Engineer: What is the target, and where is its site?

Analyst: It is a DUF192 domain-containing protein from Mesoaciditogaceae, possibly just one domain of it. The site spans an N-terminal helix, the following loop and neighbouring strands. Structures and binding outcomes here all come from computation, not measurement.

Engineer: The target sequence is: MSEKSREFFAEWLFDHKPEVVVINSIGMVEFFRIPFRISLKYIGNSYLFAVQIEKGERFELEIESDFNALCSDKYDAHTLLIVDSKSSIEIVEDYKV

The starting binder, a nanobody, is: QVQLVESGGGLVQAGGSLRLSCAASGRVDDINEYGWFRQAPGKEREFVAVVNWDGDFADYAHSVKGRFTISRDNAKNTVYLQMNSLKPEDTAVYYCAVRDFDEFTAQSVYWGQGTQVTVSS

Predicted complex (target, then binder):
């Protein structure tokens, strides 16, 4: 199942224009607005989700290898939702909130 | 503004190999990732492989892991897809794509024209 989620993540990013990333994890909420680069890199038994902001500012979150990725229309916007047991990441196109 | 030109497609027997190339030109300094995608007739386009600009990481669709290798040559602004142990289900039009980084939009994805790969049994 997670191989389908990784494939879906790549397909979504190549078809959409992310403007906002919202991250919820245990004890943490992060909100990022463009400009940024995002990536999801396999690091062995998990993935490293990264948001890089200009001048080397970088946020990283480790995501379980069995994460789910799905589309949502949350916030009246095209949203890619990435979820594992501890965290959710919302990657939002056409952000209106 | 990135232009992409694919080459290397063709007809090959099952078990054979092909190497696809994708030459990038224009504003190549801002490329975040190169990707390969494919679309078989009557199906949606699907992910095949991705490599980031640094070359630090590559990832693959499960159906091609161990058979396909993505690589790049930054001196030539070219990305490659080495396809080994080809199967009839690999038959598709293969597209090169780039995601670039734009300080103001963070949005530009550019696609090549596609190159046909046909694997006969």
């Amino acid at each position: 199942m997670s191989e389908k989620s990784r494939e879906f993540f790549a397909e979504w990013l190549f078809d959409h224009k992310p403007e906002v990333v919202v991250i919820n994890s245990i004890g943490m909420v992060e909100f990022f607005r463009i400009p940024f680069r995002i990536s999801l890199k396999y690091i062995g038994n998990s993935y490293l989700f990264a948001v890089q902001i200009e001048k080397g500012e970088r946020f990283e979150l480790e995501i379980e290898s069995d994460f789910n990725a799905l589309c949502s229309d949350k916030y009246d916007a095209h949203t890619l939702l990435i979820v594992d047991s501890k965290s959710s990441i919302e990657i939002v196109e056409d952000y209106k909130v | 503004q990135v232009q992409l030109v694919e080459s290397g497609g063709g007809l090959v027997q099952a078990g054979g190999s092909l190497r696809l190339s994708c030459a990038a030109s224009g504003r190549v300094d801002d490329i975040n990732e190169y990707g390969w995608f494919r679309q078989a007739p009557g199906k949606e386009r699907e992910f095949v492989a991705v490599v980031n600009w640094d070359g630090d990481f590559a990832d693959y669709a499960h159906s091609v892991k161990g058979r396909f290798t993505i690589s790049r040559d930054n001196a030539k602004n070219t990305v490659y897809l080495q396809m080994n142990s080809l199967k009839p289900e690999d038959t598709a039009v293969y597209y090169c794509a780039v995601r670039d980084f734009d300080e103001f939009t963070a949005q530009s994805v550019y696609w090549g024209q596609g190159t046909q790969v046909t694997v006969s049994s």

Where do they meet?

Analyst: Numbering runs sequentially along each chain, without an antibody scheme. Binder F37, V50, A97, R99, V109 and W111 surround target F14. Binder F47 lies along the helix, D59 pairs with target R6, and N32 and F101 meet target R37.

Engineer: For the first round, is Y34Q/T105S bad news for binding?

Analyst: No, the prediction is neutral, so the starting design remains the baseline. Before and after, CDR1 position 34 only grazes target F14 and CDR3 position 105 grazes target I34, so little seems at stake.

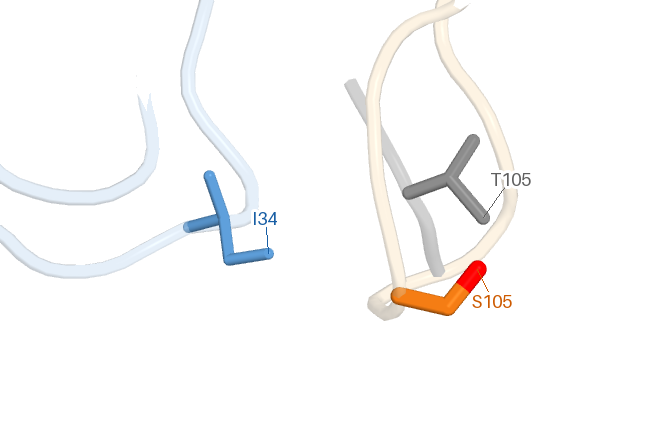
T105S beside target I34, with the old side chain gray, the new one orange and target residues blue. Here and below, any dashes link polar atoms that lie close in one sampled model; some don't hold up in repeat predictions, and the text doesn't count them.

Engineer: Would V98W/Q107F bind any differently from the baseline?

Analyst: Yes, more weakly in the prediction. These CDR3 residues originally just brush target F14 and K17, respectively. Two aromatic rings may crowd the loop, but the variant has no reliable placement to confirm that.

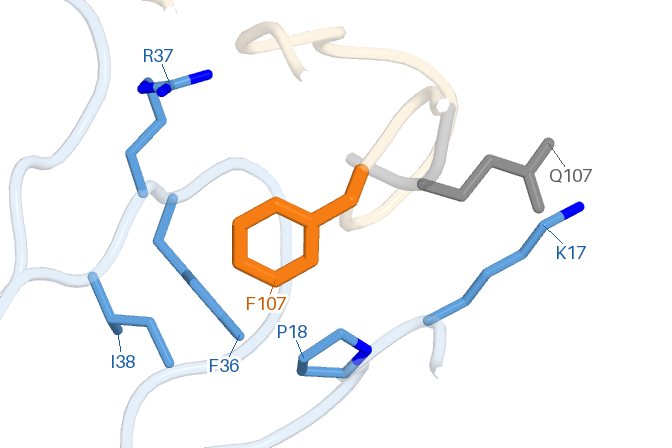
Q107F with target K17, P18, F36, R37 and I38.

Engineer: How does G35D/D59A change affinity?

Analyst: It is predicted to lower it sharply, leaving the pose uncertain. Alanine cannot keep the salt bridge from CDR2's D59 to target R6, and aspartate at CDR1 position 35 would put charge near hydrophobic target F14. Either could hurt.

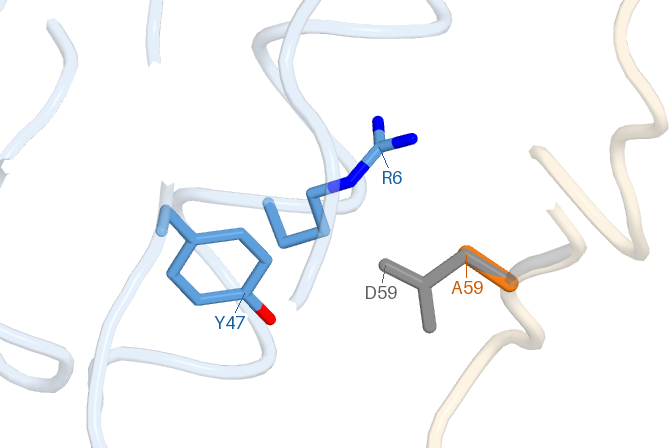
D59A laid onto the baseline pose, with target R6 and Y47.

Engineer: What verdict would you give N32I/G35I?

Analyst: Unfavourable; predicted binding goes down, with no dependable pose. In CDR1, isoleucine replaces a polar neighbour of target R37 and adds bulk near target F14, where glycine may leave needed room.

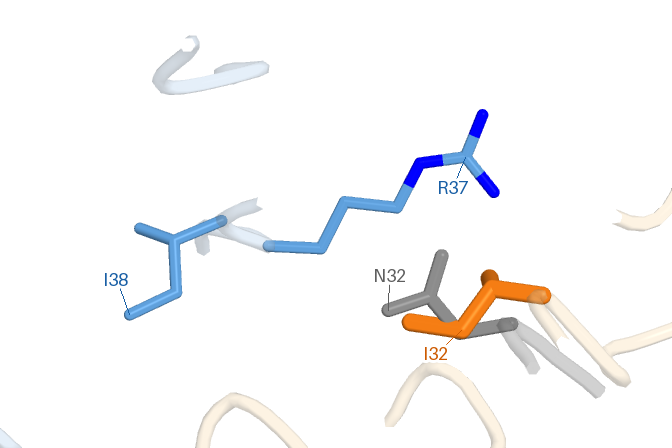
N32I with target R37 and I38.

Engineer: Does N32W/V109G favour or disfavour binding?

Analyst: It disfavours modelled binding, and the arrangement is unresolved. Tryptophan may fit poorly against target R37, while glycine removes the CDR3 valine's hydrophobic contact with target F14.

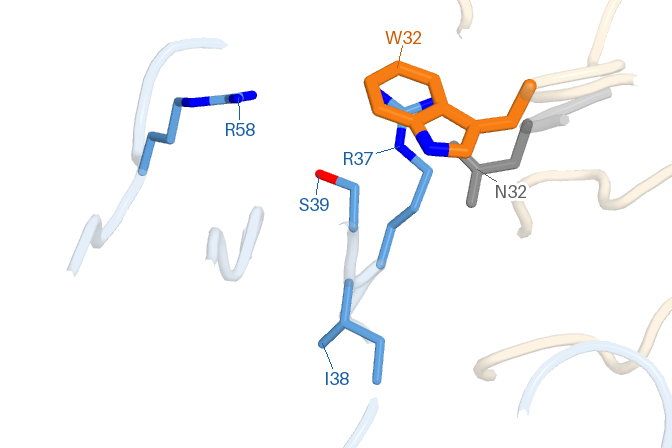
N32W with target R37, I38, S39 and R58.

Engineer: Does Y34V/D59Q make it bind better?

Analyst: No, it is expected to bind worse, and no clear pose emerges. Binder Y34 hardly reaches target F14 and tolerates glutamine, so I suspect position 59: glutamine lacks the charge to pair with target R6.

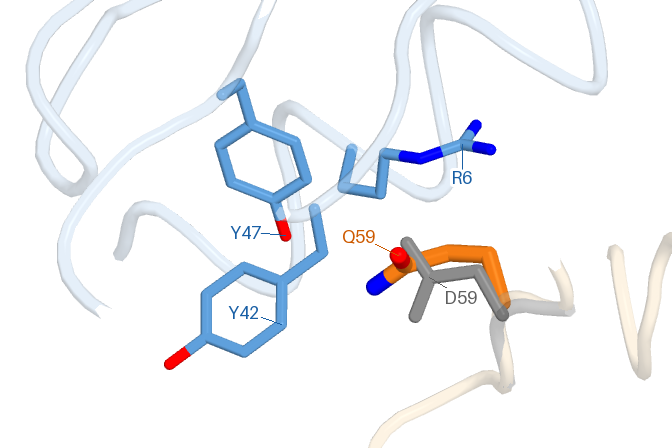
D59Q laid onto the baseline pose, with target R6, Y42 and Y47.

Engineer: Is A97M/R99I bad news?

Analyst: Yes, predicted binding suffers badly, without a trustworthy pose. In CDR3, A97 touches target F14, while R99 lies against target L13 and F14 and hydrogen-bonds to the I38 backbone. Isoleucine's side chain cannot make that bond, and methionine may crowd F14.

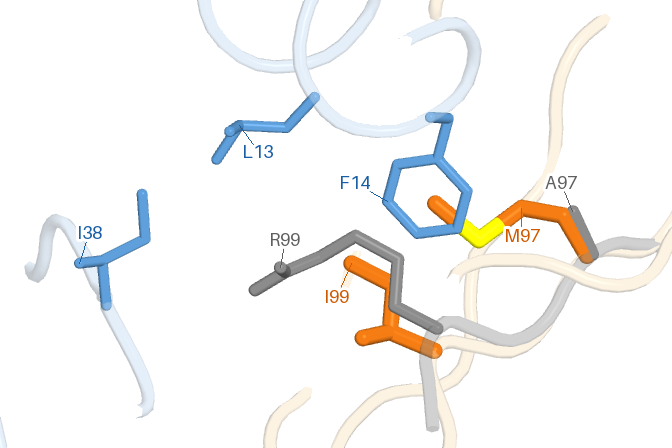
R99I/A97M laid onto the baseline pose, with target L13, F14 and I38.

Engineer: Would G35L/T105E bind any differently?

Analyst: Yes, far more weakly by prediction, with its placement unsettled. Both original residues only skim the target, at F14 and I34. Every replacement of binder G35 so far accompanies a loss, suggesting tight space, though none is tested alone.

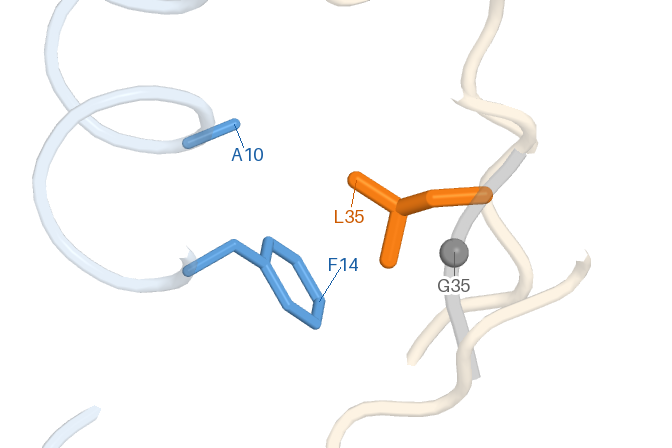
G35L with target A10 and F14.

Engineer: How does N52A/E103D change affinity?

Analyst: It is predicted to raise it, making this the new baseline. Neither position, in CDR2 and CDR3 respectively, holds a lasting target contact before or after. Elsewhere, binder I31 gains contact with target R37, and Q107 with target P18. The loops may settle differently, but there is no direct explanation.

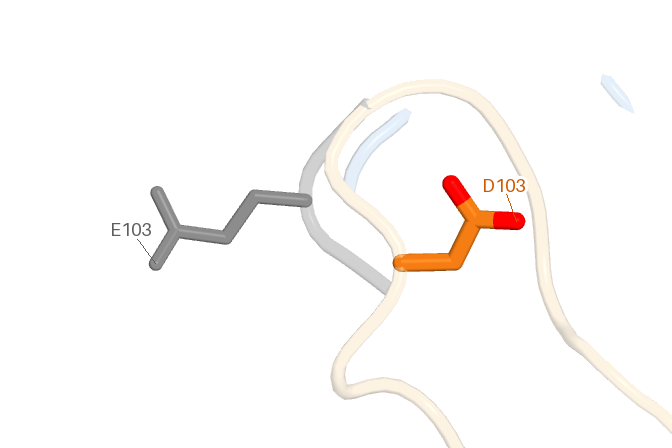
E103D with the old binder laid onto the new pose and no target residue close enough to draw.

Engineer: What is the verdict on F57M/F101Y?

Analyst: Neutral; computed binding is flat and the baseline stays. Methionine in CDR2 still rests against target K41, and tyrosine in CDR3 still meets target F36 and R37. Similar contacts plausibly explain the similar result.

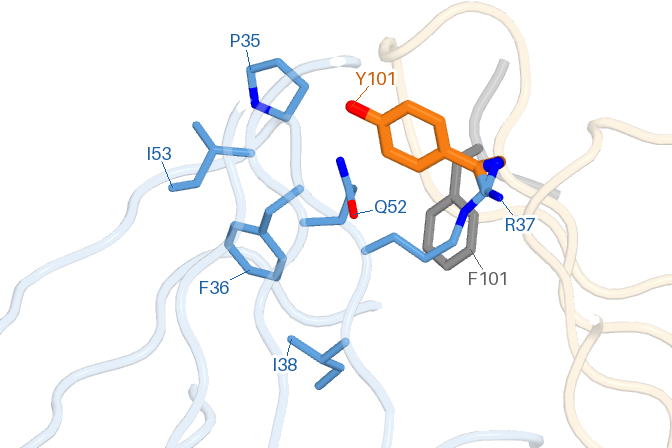
F101Y with target P35, F36, R37, I38, Q52 and I53.

Engineer: Does F101N/T105G favour or disfavour binding?

Analyst: It favours predicted binding, and both swaps carry forward. N101 keeps target R37 but releases F36, while G105 lightly touches target I34 and F36. Binder I31 loses R37, but D30 gains a salt bridge to it, and N32 hydrogen-bonds to the target's I38 backbone. Smaller CDR3 residues may let CDR1 make these polar contacts.

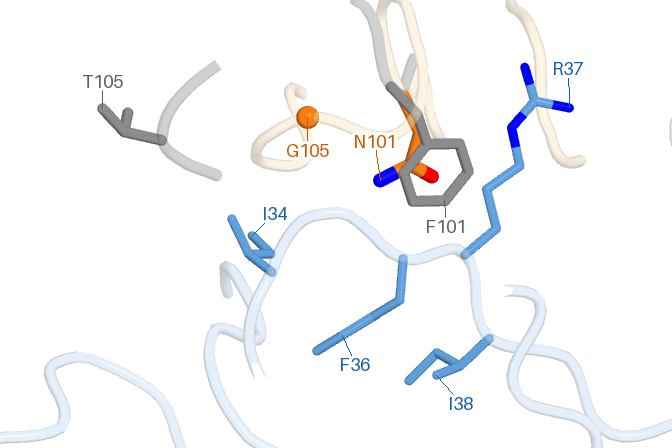
F101N/T105G with target I34, F36, R37 and I38.

Engineer: Does D30S/Q107V improve binding?

Analyst: No, modelled binding is much worse. Serine loses the bridge to target R37. Valine gives up Q107's hydrogen bonds to the target's L13 and H16 backbone and its P18 contact, merely brushing K17. Binder N32 and R99 also lose their bonds to target I38, with R99 bonding to the L13 backbone instead. The polar network appears interdependent.

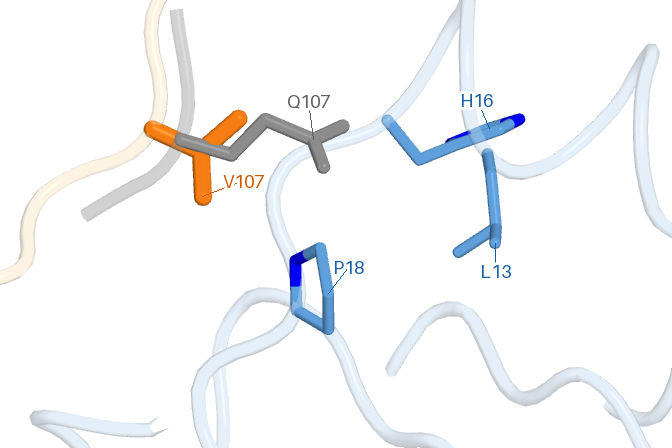
Q107V with target L13, H16 and P18.

Engineer: Is N32G/V109R bad news?

Analyst: Yes, predicted binding falls steeply, and the pose is uncertain. Glycine removes the side chain meeting target R37 and I38, while arginine brings a long, charged group to valine's hydrophobic spot against target F14.

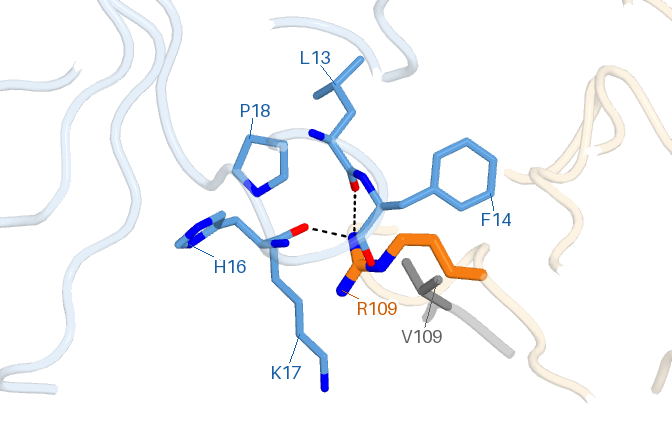
V109R with target L13, F14, H16, K17 and P18.

Engineer: Would N32D/F57Y bind any differently?

Analyst: Yes, more strongly in the prediction, so it becomes the baseline. D32 trades the bond to target I38 for a salt bridge with R37. Y57 keeps target K41 and adds S39, and binder D56 now forms a salt bridge with K41. Matching these positive charges probably helps, though neither swap is isolated.

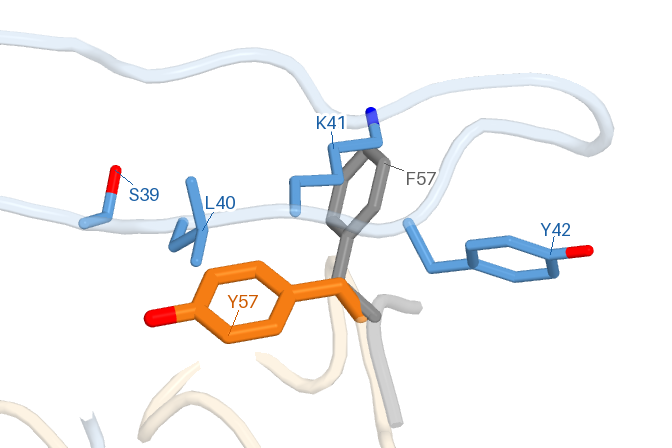
F57Y with target S39, L40, K41 and Y42.

Engineer: How does V50W/Q107Y change affinity?

Analyst: The expected drop is large, with no credible placement. Tryptophan may overfill the space where CDR2's V50 meets target F14, and tyrosine is unlikely to reproduce glutamine's bonds to the target's L13 and H16 backbone.

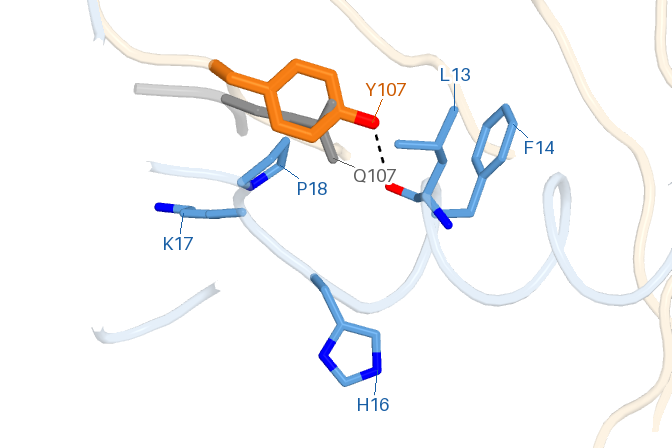
Q107Y with target L13, F14, H16, K17 and P18.

Engineer: What verdict does A97G/R99K get?

Analyst: Strongly unfavourable for predicted binding. G97 hardly reaches target F14. K99 still touches target L13 and F14, but bonds to the L13 and H16 backbone instead of I38, while binder Q107 loses those same bonds. Binder D56 also loosens against target K41, and a salt bridge from binder R45 to target D15 does not compensate. Positive charge alone may not replace arginine's reach.

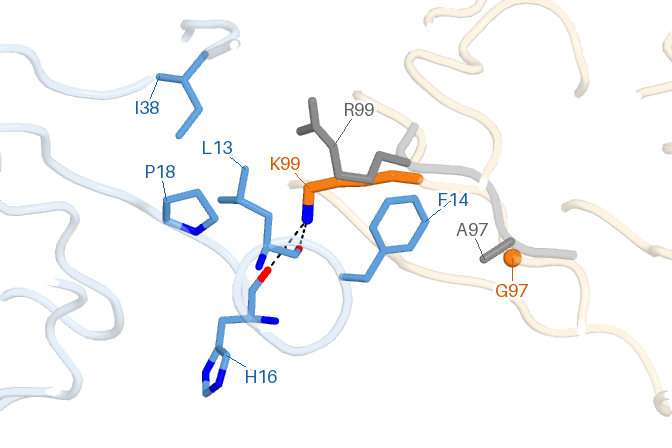
R99K/A97G with target L13, F14, H16, P18 and I38.

Engineer: Does R99F/N101D favour or disfavour binding?

Analyst: It heavily disfavours computed binding, leaving no clear pose. Aspartate might seem suited to N101's place beside target R37, but phenylalanine cannot supply R99's bond to the target's I38 backbone, which I suspect matters more.

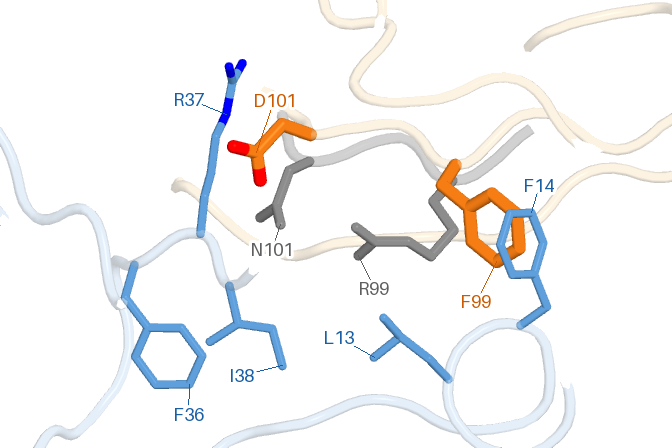
N101D/R99F laid onto the baseline pose, with target L13, F14, F36, R37 and I38.

Engineer: Does D30G/Y34E make it bind better?

Analyst: No, predicted binding stays about level, and the baseline stands. Old and new residues alike only graze target R37 and F14, respectively. With binder D32 now bridging to R37, D30 appears dispensable.

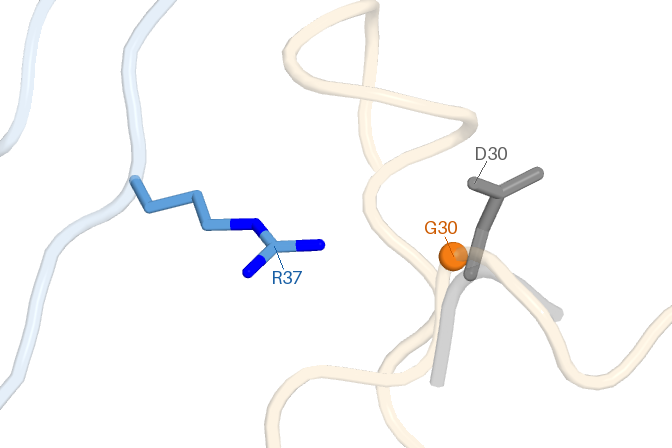
D30G beside target R37.

Engineer: Is F104E/Q107E bad news?

Analyst: Yes, modelled binding suffers greatly, with no reliable pose. CDR3's F104 lies against target F36, R37 and Q52 and shares a backbone hydrogen bond with F36; glutamate removes its ring. At 107, glutamate lacks the amide that can donate bonds to the target's L13 and H16 backbone.

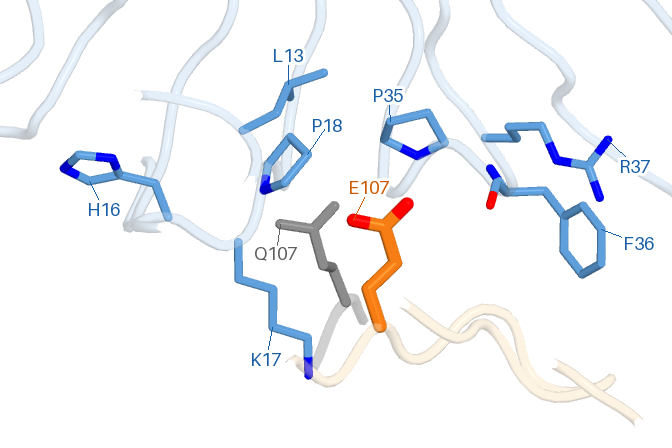
Q107E with target L13, H16, K17, P18, P35, F36 and R37.

Engineer: Which design comes out best overall?

Analyst: The one carrying N32D/N52A/F57Y/F101N/E103D/T105G. It is predicted to bind far better than the start, with moderate confidence in its interface.

Its sequence is: QVQLVESGGGLVQAGGSLRLSCAASGRVDDIDEYGWFRQAPGKEREFVAVVAWDGDYADYAHSVKGRFTISRDNAKNTVYLQMNSLKPEDTAVYYCAVRDNDDFGAQSVYWGQGTQVTVSS

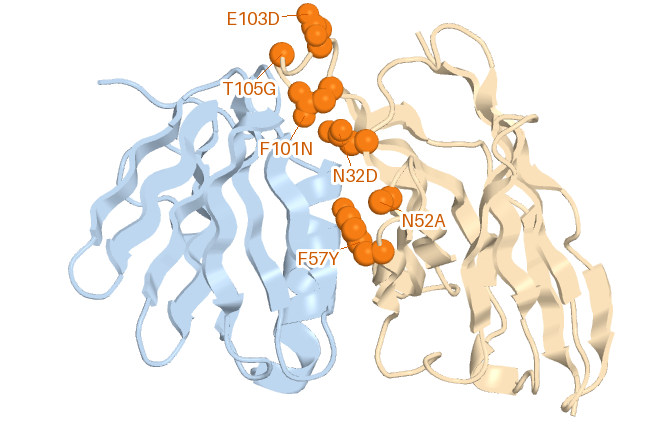
The whole final complex, with the target pale blue, the binder pale orange and side chains that differ from the start as orange spheres.

Engineer: So what does this target want from a binder?

Analyst: The predictions favour a close hydrophobic fit around target F14, from binder F37, V50, A97, V109 and W111, with F47 along the helix and glycine kept at 35. They favour acidic partners for the target's positive residues: D32 for R37, D59 for R6, and D56 for K41, alongside Y57.

In CDR3, they favour hydrogen-bond donors facing the target's backbone, R99 for I38 and Q107 for L13 and H16, plus aromatic F104 against target F36 and R37, with the smaller N101 and G105 nearby. Binder positions 30 and 34 look more forgiving.

Since the swaps all come in pairs, individual roles remain inferences. Still, the predictions argue against crowding or stripping the pocket around target F14, neutralising binder D59, or replacing R99 or Q107, even with similar side chains.